The binder covers a largely hydrophobic stretch of a DUF6998 domain-containing protein from Betaproteobacteria, where helices rich in leucine and isoleucine meet a loop bearing two phenylalanines, with charged side chains among them. All structures and outcomes here are computed predictions, and experiments might show something different.

Target sequence: MNSPLLTPAPDEVPALIRDLYAIVAKLESIFPGRHFTPDGHLVGSIGEALASTYYGVELCRASTEGYDGLRQGRKVEVKATQGDRVALSSCPEHLLVFRLNVDGSFEECFNGPGTLAWALVAQRKATKNGQHQVSLAALKRVMLAEVPAEQMLELIKELPPGTRRVAHSSQTGGR

Starting binder: SESIFMRGNRNLFDEGIREGGEAAELMLRLMEISLRAFELTATEEDADDIRRARELIERLREFIAQ

Computed backbone of the complex, before any changes:
């Protein structure tokens, strides 16, 4: 059984994101021409922390399942990026995608059935490494058009003010 | 083996020491943030790595504080 060592305070992960990018900006000012971009492992850990904190995902290290945690019986895969795309190597049951922004904010880019995200790449040939790149723009479009509110993971805590989420029909009438 | 988060951060800390105290403090703050993010998603299997990383950060903090 995999359990996190700590449970973060509600605003701790947003503060980490803001502090992280503020420090990066300061270091790049001190060392012109040098880049201090956070590595992929750090970005991924922050994404998993967001999923745990705000969506109640119980994180685990599944060796053969291709998912990062569980929420109410659903197997959840979490992706986080600083760029404009993420890689998918399999079709998860549920997918959460976050973007970390250089201004220290973050956004939810996808929250829905993995099959809808996988459909974006299923008609493409797999790369040699078995990875399929999918743009955040495409994920946001699918989320808005095709994911009903009842198929989303619900928030268990209020997101920081100004945090962007993809707008859904559920916001207009509970559909 | 050594955690991947610590390898990159040690190199940056050494560079910060050469460039002055402000840069060293910023590098240490970056290491602290990285460790905290790792702690928030770590499991019991990671406990030794976390303990060693925290000890390193504390030693580096004492060094800067001299």
């Amino acid at each position: 059984m995999n359990s996190p060592l700590l449970t973060p305070a509600p605003d701790e992960v947003p503060a980490l994101i803001r502090d992280l990018y503020a420090i990066v900006a300061k270091l790049e000012s001190i060392f012109p021409g040098r880049h201090f971009t956070p590595d992929g492992h750090l970005v991924g850990s922050i994404g998993e922390a967001l999923a745990s904190t705000y969506y109640g995902v119980e994180l685990c290290r599944a060796s053969t399942e291709g998912y990062d945690g569980l929420r109410q019986g659903r197997k959840v895969e979490v992706k986080a990026t600083q760029g404009d795309r993420v890689a998918l190597s399999s079709c998860p049951e549920h997918l959460l995608v976050f973007r970390l922004n250089v201004d220290g904010s973050f956004e939810e880019c996808f929250n829905g059935p993995g099959t809808l995200a996988w459909a974006l790449v299923a008609q493409r040939k797999a790369t040699k490494n078995g990875q399929h790149q999918v743009s955040l723009a495409a994920l946001k479009r699918v989320m808005l058009a095709e994911v009903p509110a009842e198929q989303m993971l619900e928030l268990i805590k209020e997101l920081p003010p100004g945090t962007r989420r993809v707008a859904h029909s559920s916001q207009t009438g509970g559909r | 083996s050594e955690s991947i988060f610590m390898r990159g951060n040690r190199n940056l800390f050494d560079e910060g020491i050469r460039e002055g105290g402000e840069a060293a403090e910023l590098m240490l703050r970056l290491m602290e943030i990285s460790l905290r993010a790792f702690e928030l998603t770590a499991t019991e299997e990671d406990a030794d790595d976390i303990r060693r990383a925290r000890e390193l950060i504390e030693r580096l903090r004492e060094f800067i504080a001299q």

The binder's second helix makes most of the contacts. Its L26, M27, L30 and I33 lie along the target helix running from L16 to L27, and its R36 forms a salt bridge with target E12. The first helix meets the target loop carrying F31, R34 and F36, while the third touches the target near its N terminus.

## Variant 1: A42V

A42V is a probable wash for predicted binding. In the loop after the binder's second helix, valine keeps alanine's backbone hydrogen bond to target L5 and also rests against that leucine. The added contact brings no clear benefit, so the starting design stays.

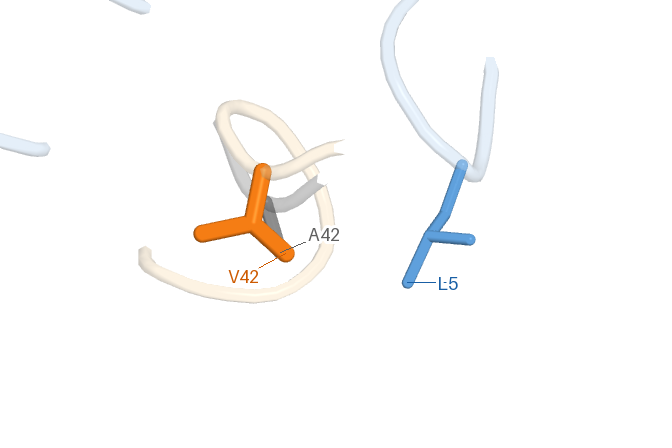
Binder mutation A42V beside target L5, with the old side chain in gray, the new one in orange and the target in blue. Only one of the repeated predictions is pictured each time, with dashes for its possible hydrogen bonds; the text follows the consensus of the predictions, so the two can differ.

## Variant 2: S34L+D46P

For S34L+D46P, the predicted consequence for complex formation is a loss. Binder position 34, in the second helix, meets target L42 as either residue, and position 46, in the third, has no lasting contact. The binder shifts and loses its backbone hydrogen bond to target L5. Leucine's bulk or proline's backbone constraint could be responsible, and neither is kept.

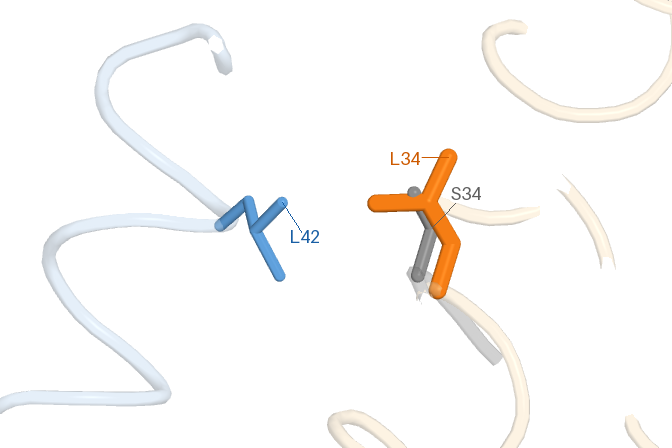
Binder mutation S34L beside target L42.

## Variant 3: E15A

The modelled grip of the E15A variant on the target tightens. Alanine gives up the first-helix salt bridge to target R34, but binder E19 takes over that partner, which may make E15 dispensable. The contacts do not fully explain the gain, since binder R18 now approaches the like-charged R34 and contacts with target L5, E12 and L16 are lost. This becomes the best design so far.

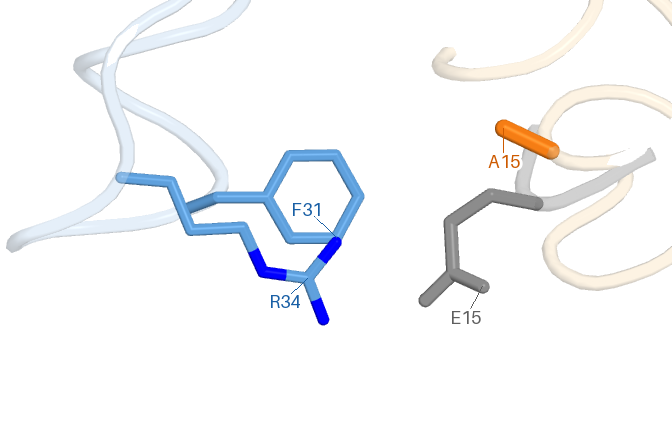
Binder mutation E15A with target F31 and R34.

## Variant 4: I4K+M27K

I4K+M27K probably impairs binding, as modelled. Lysine at binder position 4 only grazes target H41, where isoleucine sat closely, and lysine at 27 keeps target L27 but loses F36. The E19 bridge to target R34 also goes, although binder D46 gains one to target R61. Charge may be a poor substitute for nonpolar contact at either site, and both mutations are dropped.

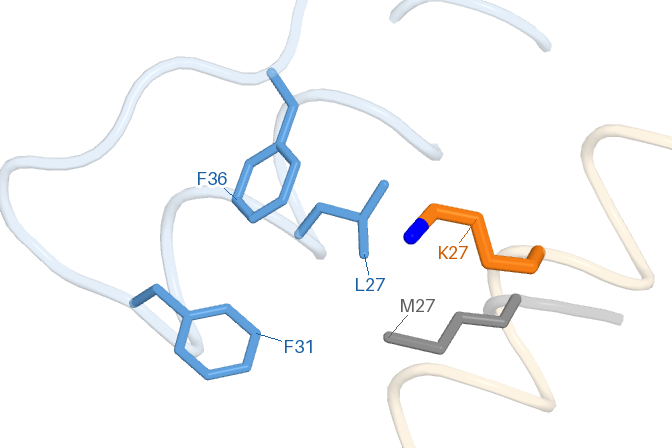
Binder mutation M27K with target L27, F31 and F36.

## Variant 5: S1N+A37S

S1N+A37S brings a large predicted loss in complex formation. The binder's first residue has no stable contact either way. In the second helix, A37 lightly touches target L16, L42, S45 and I46, and serine brushes A49 as well. A hydroxyl in such nonpolar surroundings is the likelier cause, though it is not tested alone. The pair is discarded.

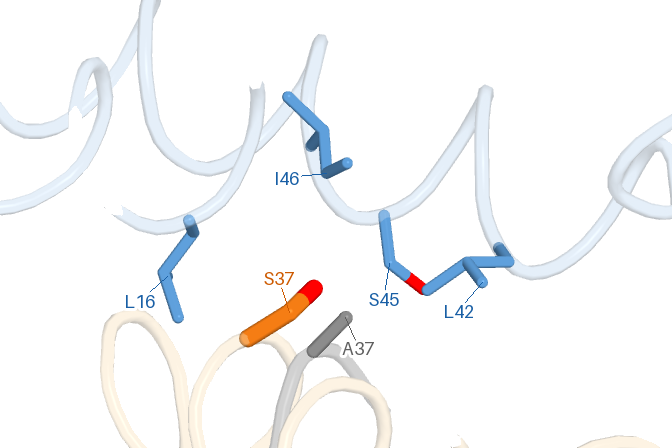
Binder mutation A37S among target L16, L42, S45 and I46.

## Variant 6: L26F+E44R

The computed grip of the L26F+E44R variant loosens sharply. Phenylalanine keeps leucine's contacts with target I23, K26 and L27 and adds I30, while the third-helix arginine newly skims target L5. Meanwhile, binder M27 loses target F36 and binder E19 loses its salt bridge. Those losses may outweigh the added contact, and neither mutation survives.

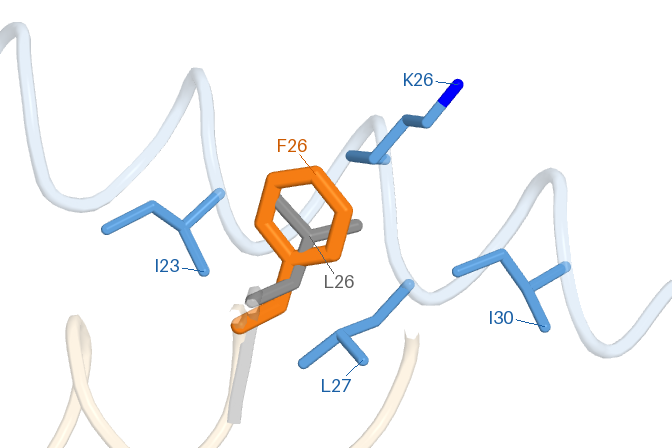
Binder mutation L26F with target I23, K26, L27 and I30.

## Variant 7: F5Q+L30I

For F5Q+L30I, the prediction is a severe impairment. Glutamine gives up the faint contact of first-helix F5 with target H41. Isoleucine at binder position 30 reaches target L20 as well as I23, but the E19 bridge to target R34 disappears. Isoleucine branches closer to the backbone than leucine and may fit less comfortably, though the contacts do not settle the cause. Both are dropped.

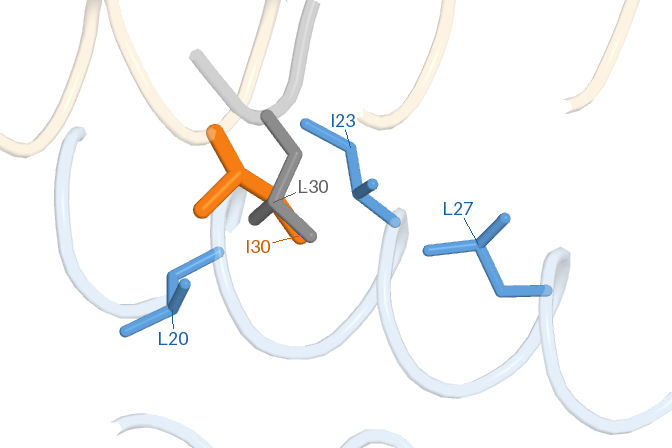
Binder mutation L30I with target L20, I23 and L27.

## Variant 8: E19G

The expected consequence of E19G for complex formation is a large loss. Binder E19 lies against target F31 and pairs with target R34, and glycine does neither. Binder M27 also loses target F36. The glutamate seems to anchor the first helix to this loop, and glycine may loosen the helix itself. E19 stays.

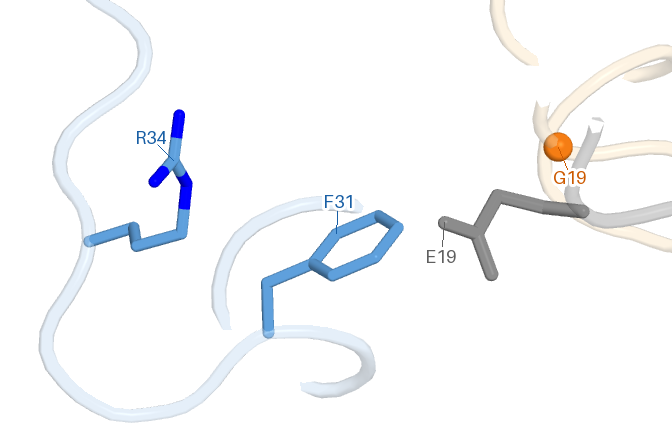
Binder mutation E19G with target F31 and R34.

## Variant 9: F38Y+L40K

With F38Y+L40K, the predicted grip loosens greatly. Beforehand, late in the binder's second helix, F38 meets target H41 and L40 meets target P8 and A49. The variant cannot be placed reliably, so its contacts are unknown. Both mutations add polarity, which may disturb that packing, and neither is kept.

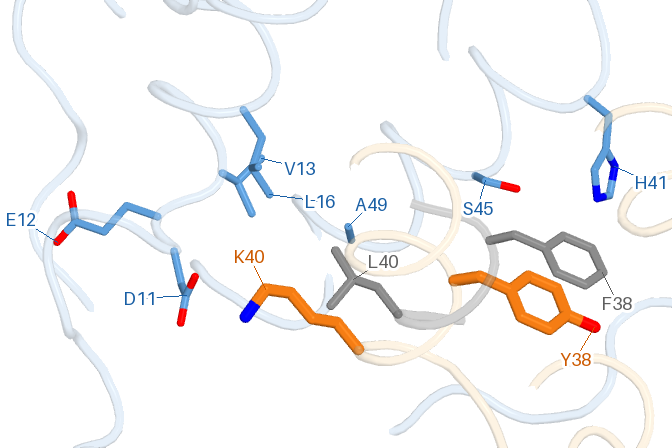
Binder mutations L40K and F38Y with target D11, E12, V13, L16, H41, S45 and A49.

## Variant 10: L26Q+E45W

L26Q+E45W is expected to impair binding heavily. Binder L26 had rested on target I23, K26 and L27, while third-helix E45 had only brushed target R61 and A62. No dependable arrangement emerges for the variant, so the effects of the polar glutamine and the bulky tryptophan cannot be separated. The pair is set aside.

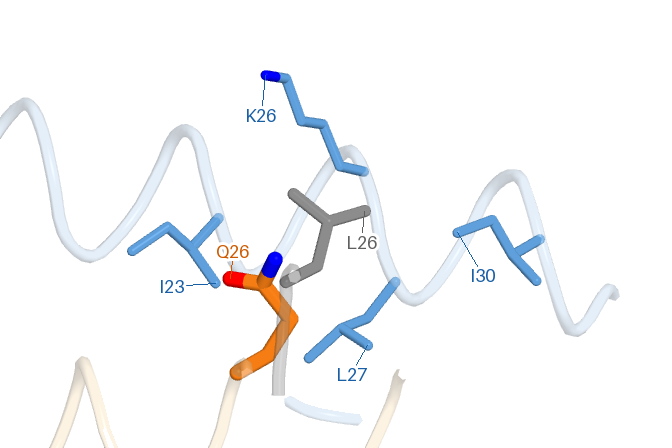
Binder mutation L26Q with target I23, K26, L27 and I30.

## Variant 11: R36A+E45Q

For R36A+E45Q, complex formation shows a large computed loss. Alanine at binder position 36 still meets target L16 but gives up both the packing and the salt bridge with target E12. Glutamine at 45 keeps just a faint touch on target R61. The missing charge pair is the more plausible cause, and both mutations are rejected.

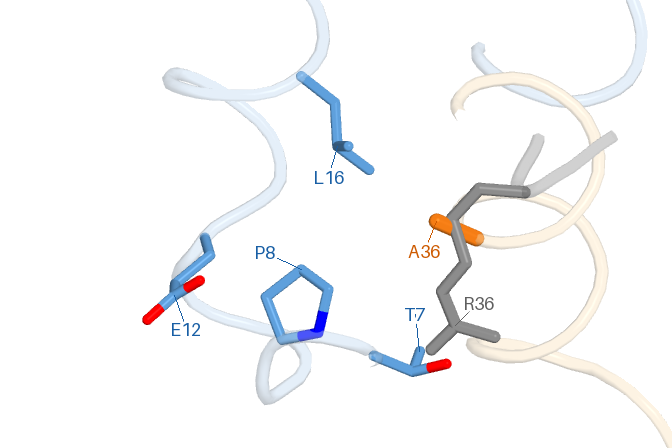
Binder mutation R36A with target T7, P8, E12 and L16.

## Variant 12: R36K

The modelled grip of the R36K variant loosens markedly. Lysine retains the positive charge and the contact with target L16, yet it too loses target E12, and binder I33 slips off target L20. This single mutation suggests that charge alone is insufficient, and that arginine's reach and broad hydrogen-bonding tip matter. R36 stays.

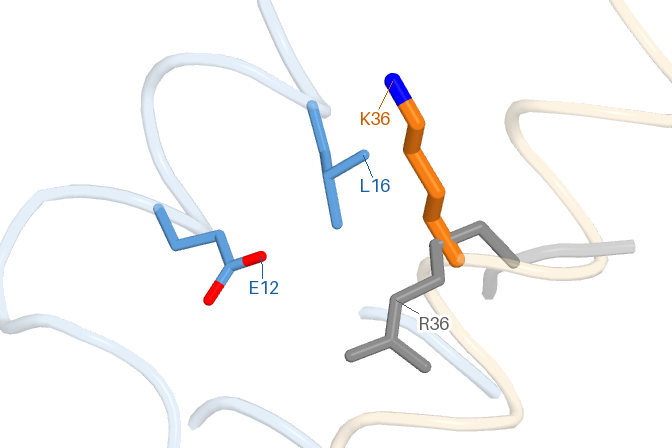
Binder mutation R36K with target E12 and L16.

## Variant 13: I4P+E45L

I4P+E45L is a probable improvement in predicted binding. Proline keeps the contact with target H41 and sits near the start of the binder's first helix, where prolines are often tolerated. Leucine turns a glancing touch on target R61 into close packing, plausibly using the arginine's hydrocarbon stem. Neither can be credited alone, and both join E15A in the best design so far.

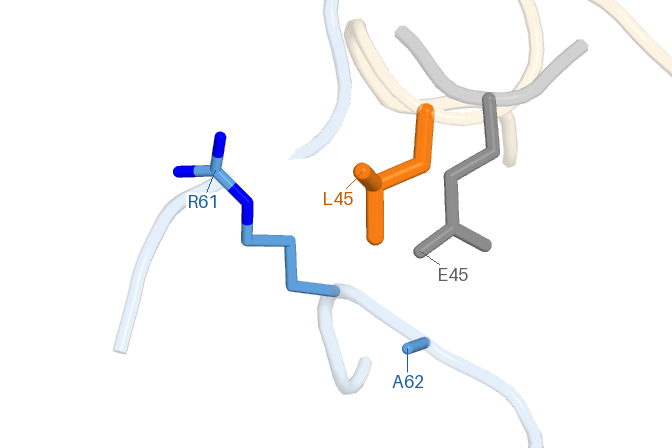
Binder mutation E45L with target R61 and A62.

## Variant 14: G8D+R29E

G8D+R29E means a large predicted loss for complex formation. Glutamate at binder position 29 keeps target I23 and removes a positive charge near target K26. However, first-helix G8, which just touched target D39, becomes an acid beside that acid. The new repulsion may outweigh any relief at 29, and the pair is discarded.

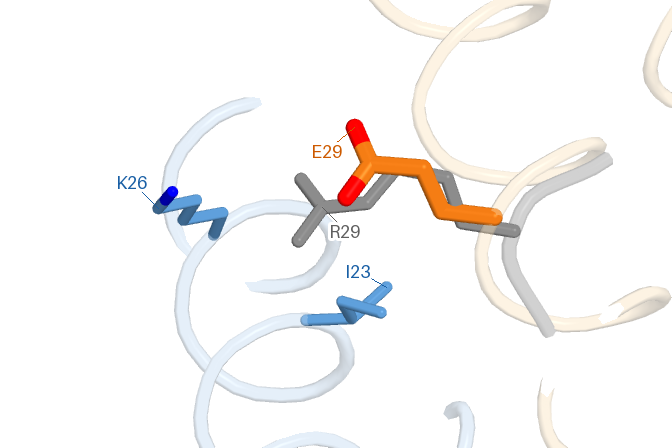
Binder mutation R29E with target I23 and K26.

## Variant 15: M27F+A37V

The computed grip of the M27F+A37V variant tightens. Binder M27 by now meets only target L27, and phenylalanine restores contact with target F36. Valine settles against target L42, S45 and I46, which alanine hardly reached, and binder I33 regains target L16. Fuller nonpolar packing is the likely explanation, though each mutation's share is unknown. Both enter the best design so far.

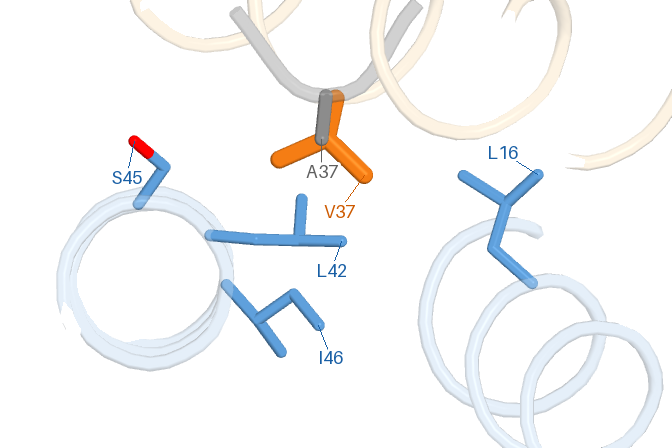
Binder mutation A37V among target L16, L42, S45 and I46.

## Variant 16: F27K+L30R

F27K+L30R is predicted to be a severe impairment. Binder F27 had covered target L27 and F36, and binder L30 had covered target I23. The variant's position on the target is uncertain, but burying two positive charges against this hydrophobic patch would probably be costly. Neither is kept.

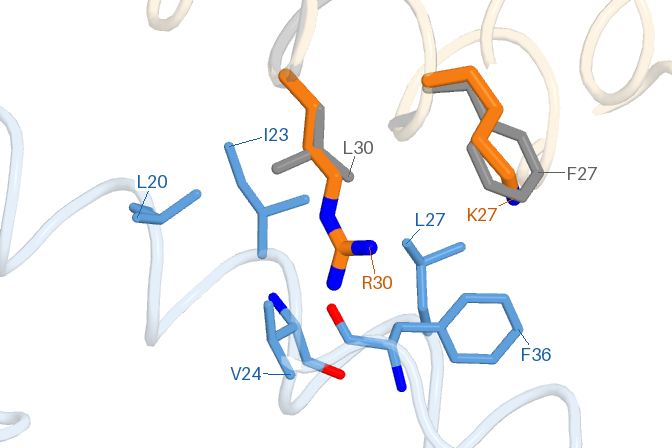
Binder mutations L30R and F27K, laid onto the earlier design's pose, with target L20, I23, V24, L27 and F36.

## Variant 17: L26I+F27L

With L26I+F27L, the modelled consequence for complex formation is a large loss. Isoleucine at binder position 26 trades target I23 for I30, and the new leucine keeps target L27 but misses F36. Binder I33 also exchanges target L16 for I23. Both replacements are hydrophobic, so shape appears to matter too. The pair is dropped.

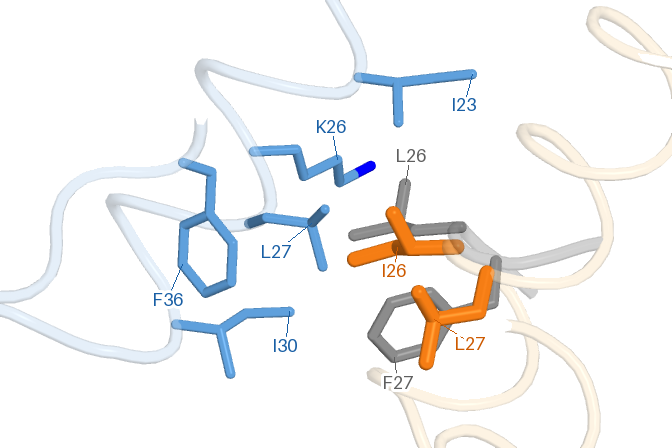
Binder mutations L26I and F27L with target I23, K26, L27, I30 and F36.

## Variant 18: L26S+F38W

The predicted grip of the L26S+F38W variant neither tightens nor loosens appreciably. Serine keeps target L27 but loses I23 and K26, and binder position 38 has no persistent contact before or after. New contacts may compensate, as binder F5 meets target L42 and S45 and binder E22 meets target K26. The result cautions against blaming position 26 alone for earlier losses. The best design so far is unchanged.

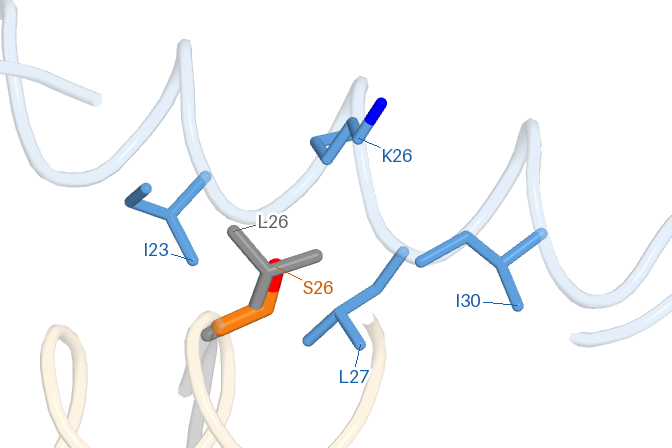
Binder mutation L26S with target I23, K26, L27 and I30.

## What the predictions favor

The best design overall carries I4P+E15A+M27F+A37V+E45L. It is predicted to bind far better than the start, with a confidently modelled interface.

Final binder: SESPFMRGNRNLFDAGIREGGEAAELFLRLMEISLRVFELTATELDADDIRRARELIERLREFIAQ

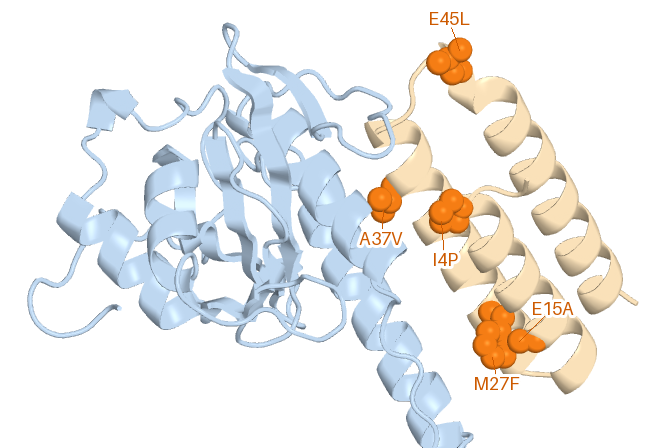
The whole final complex, with the target in pale blue, the binder in pale orange and side chains that differ from the start as orange spheres.

The predictions favor a second helix with a closely fitted hydrophobic face. Binder L26, L30 and I33 follow the target helix, phenylalanine at 27 spans target L27 and F36, valine at 37 meets target L42, S45 and I46, and T41 contacts target E48, A49 and L59. The evidence on this face comes from paired mutations, and position 26 accepts serine in at least one combination. Outside it, proline at 4 and leucine at 45 are favored together, although the leucine's contact does not persist in the final model.

Single mutations support two charged anchors on the binder: glutamate at 19 for target F31 and R34, and arginine, rather than lysine, at 36 for target E12. Not every salt bridge earns its place, since alanine is preferred to glutamate at 15. The predictions argue against removing either anchor and, less directly, against charge at binder positions 27, 30 or 40, a hydroxyl at 37, and an acid facing target D39.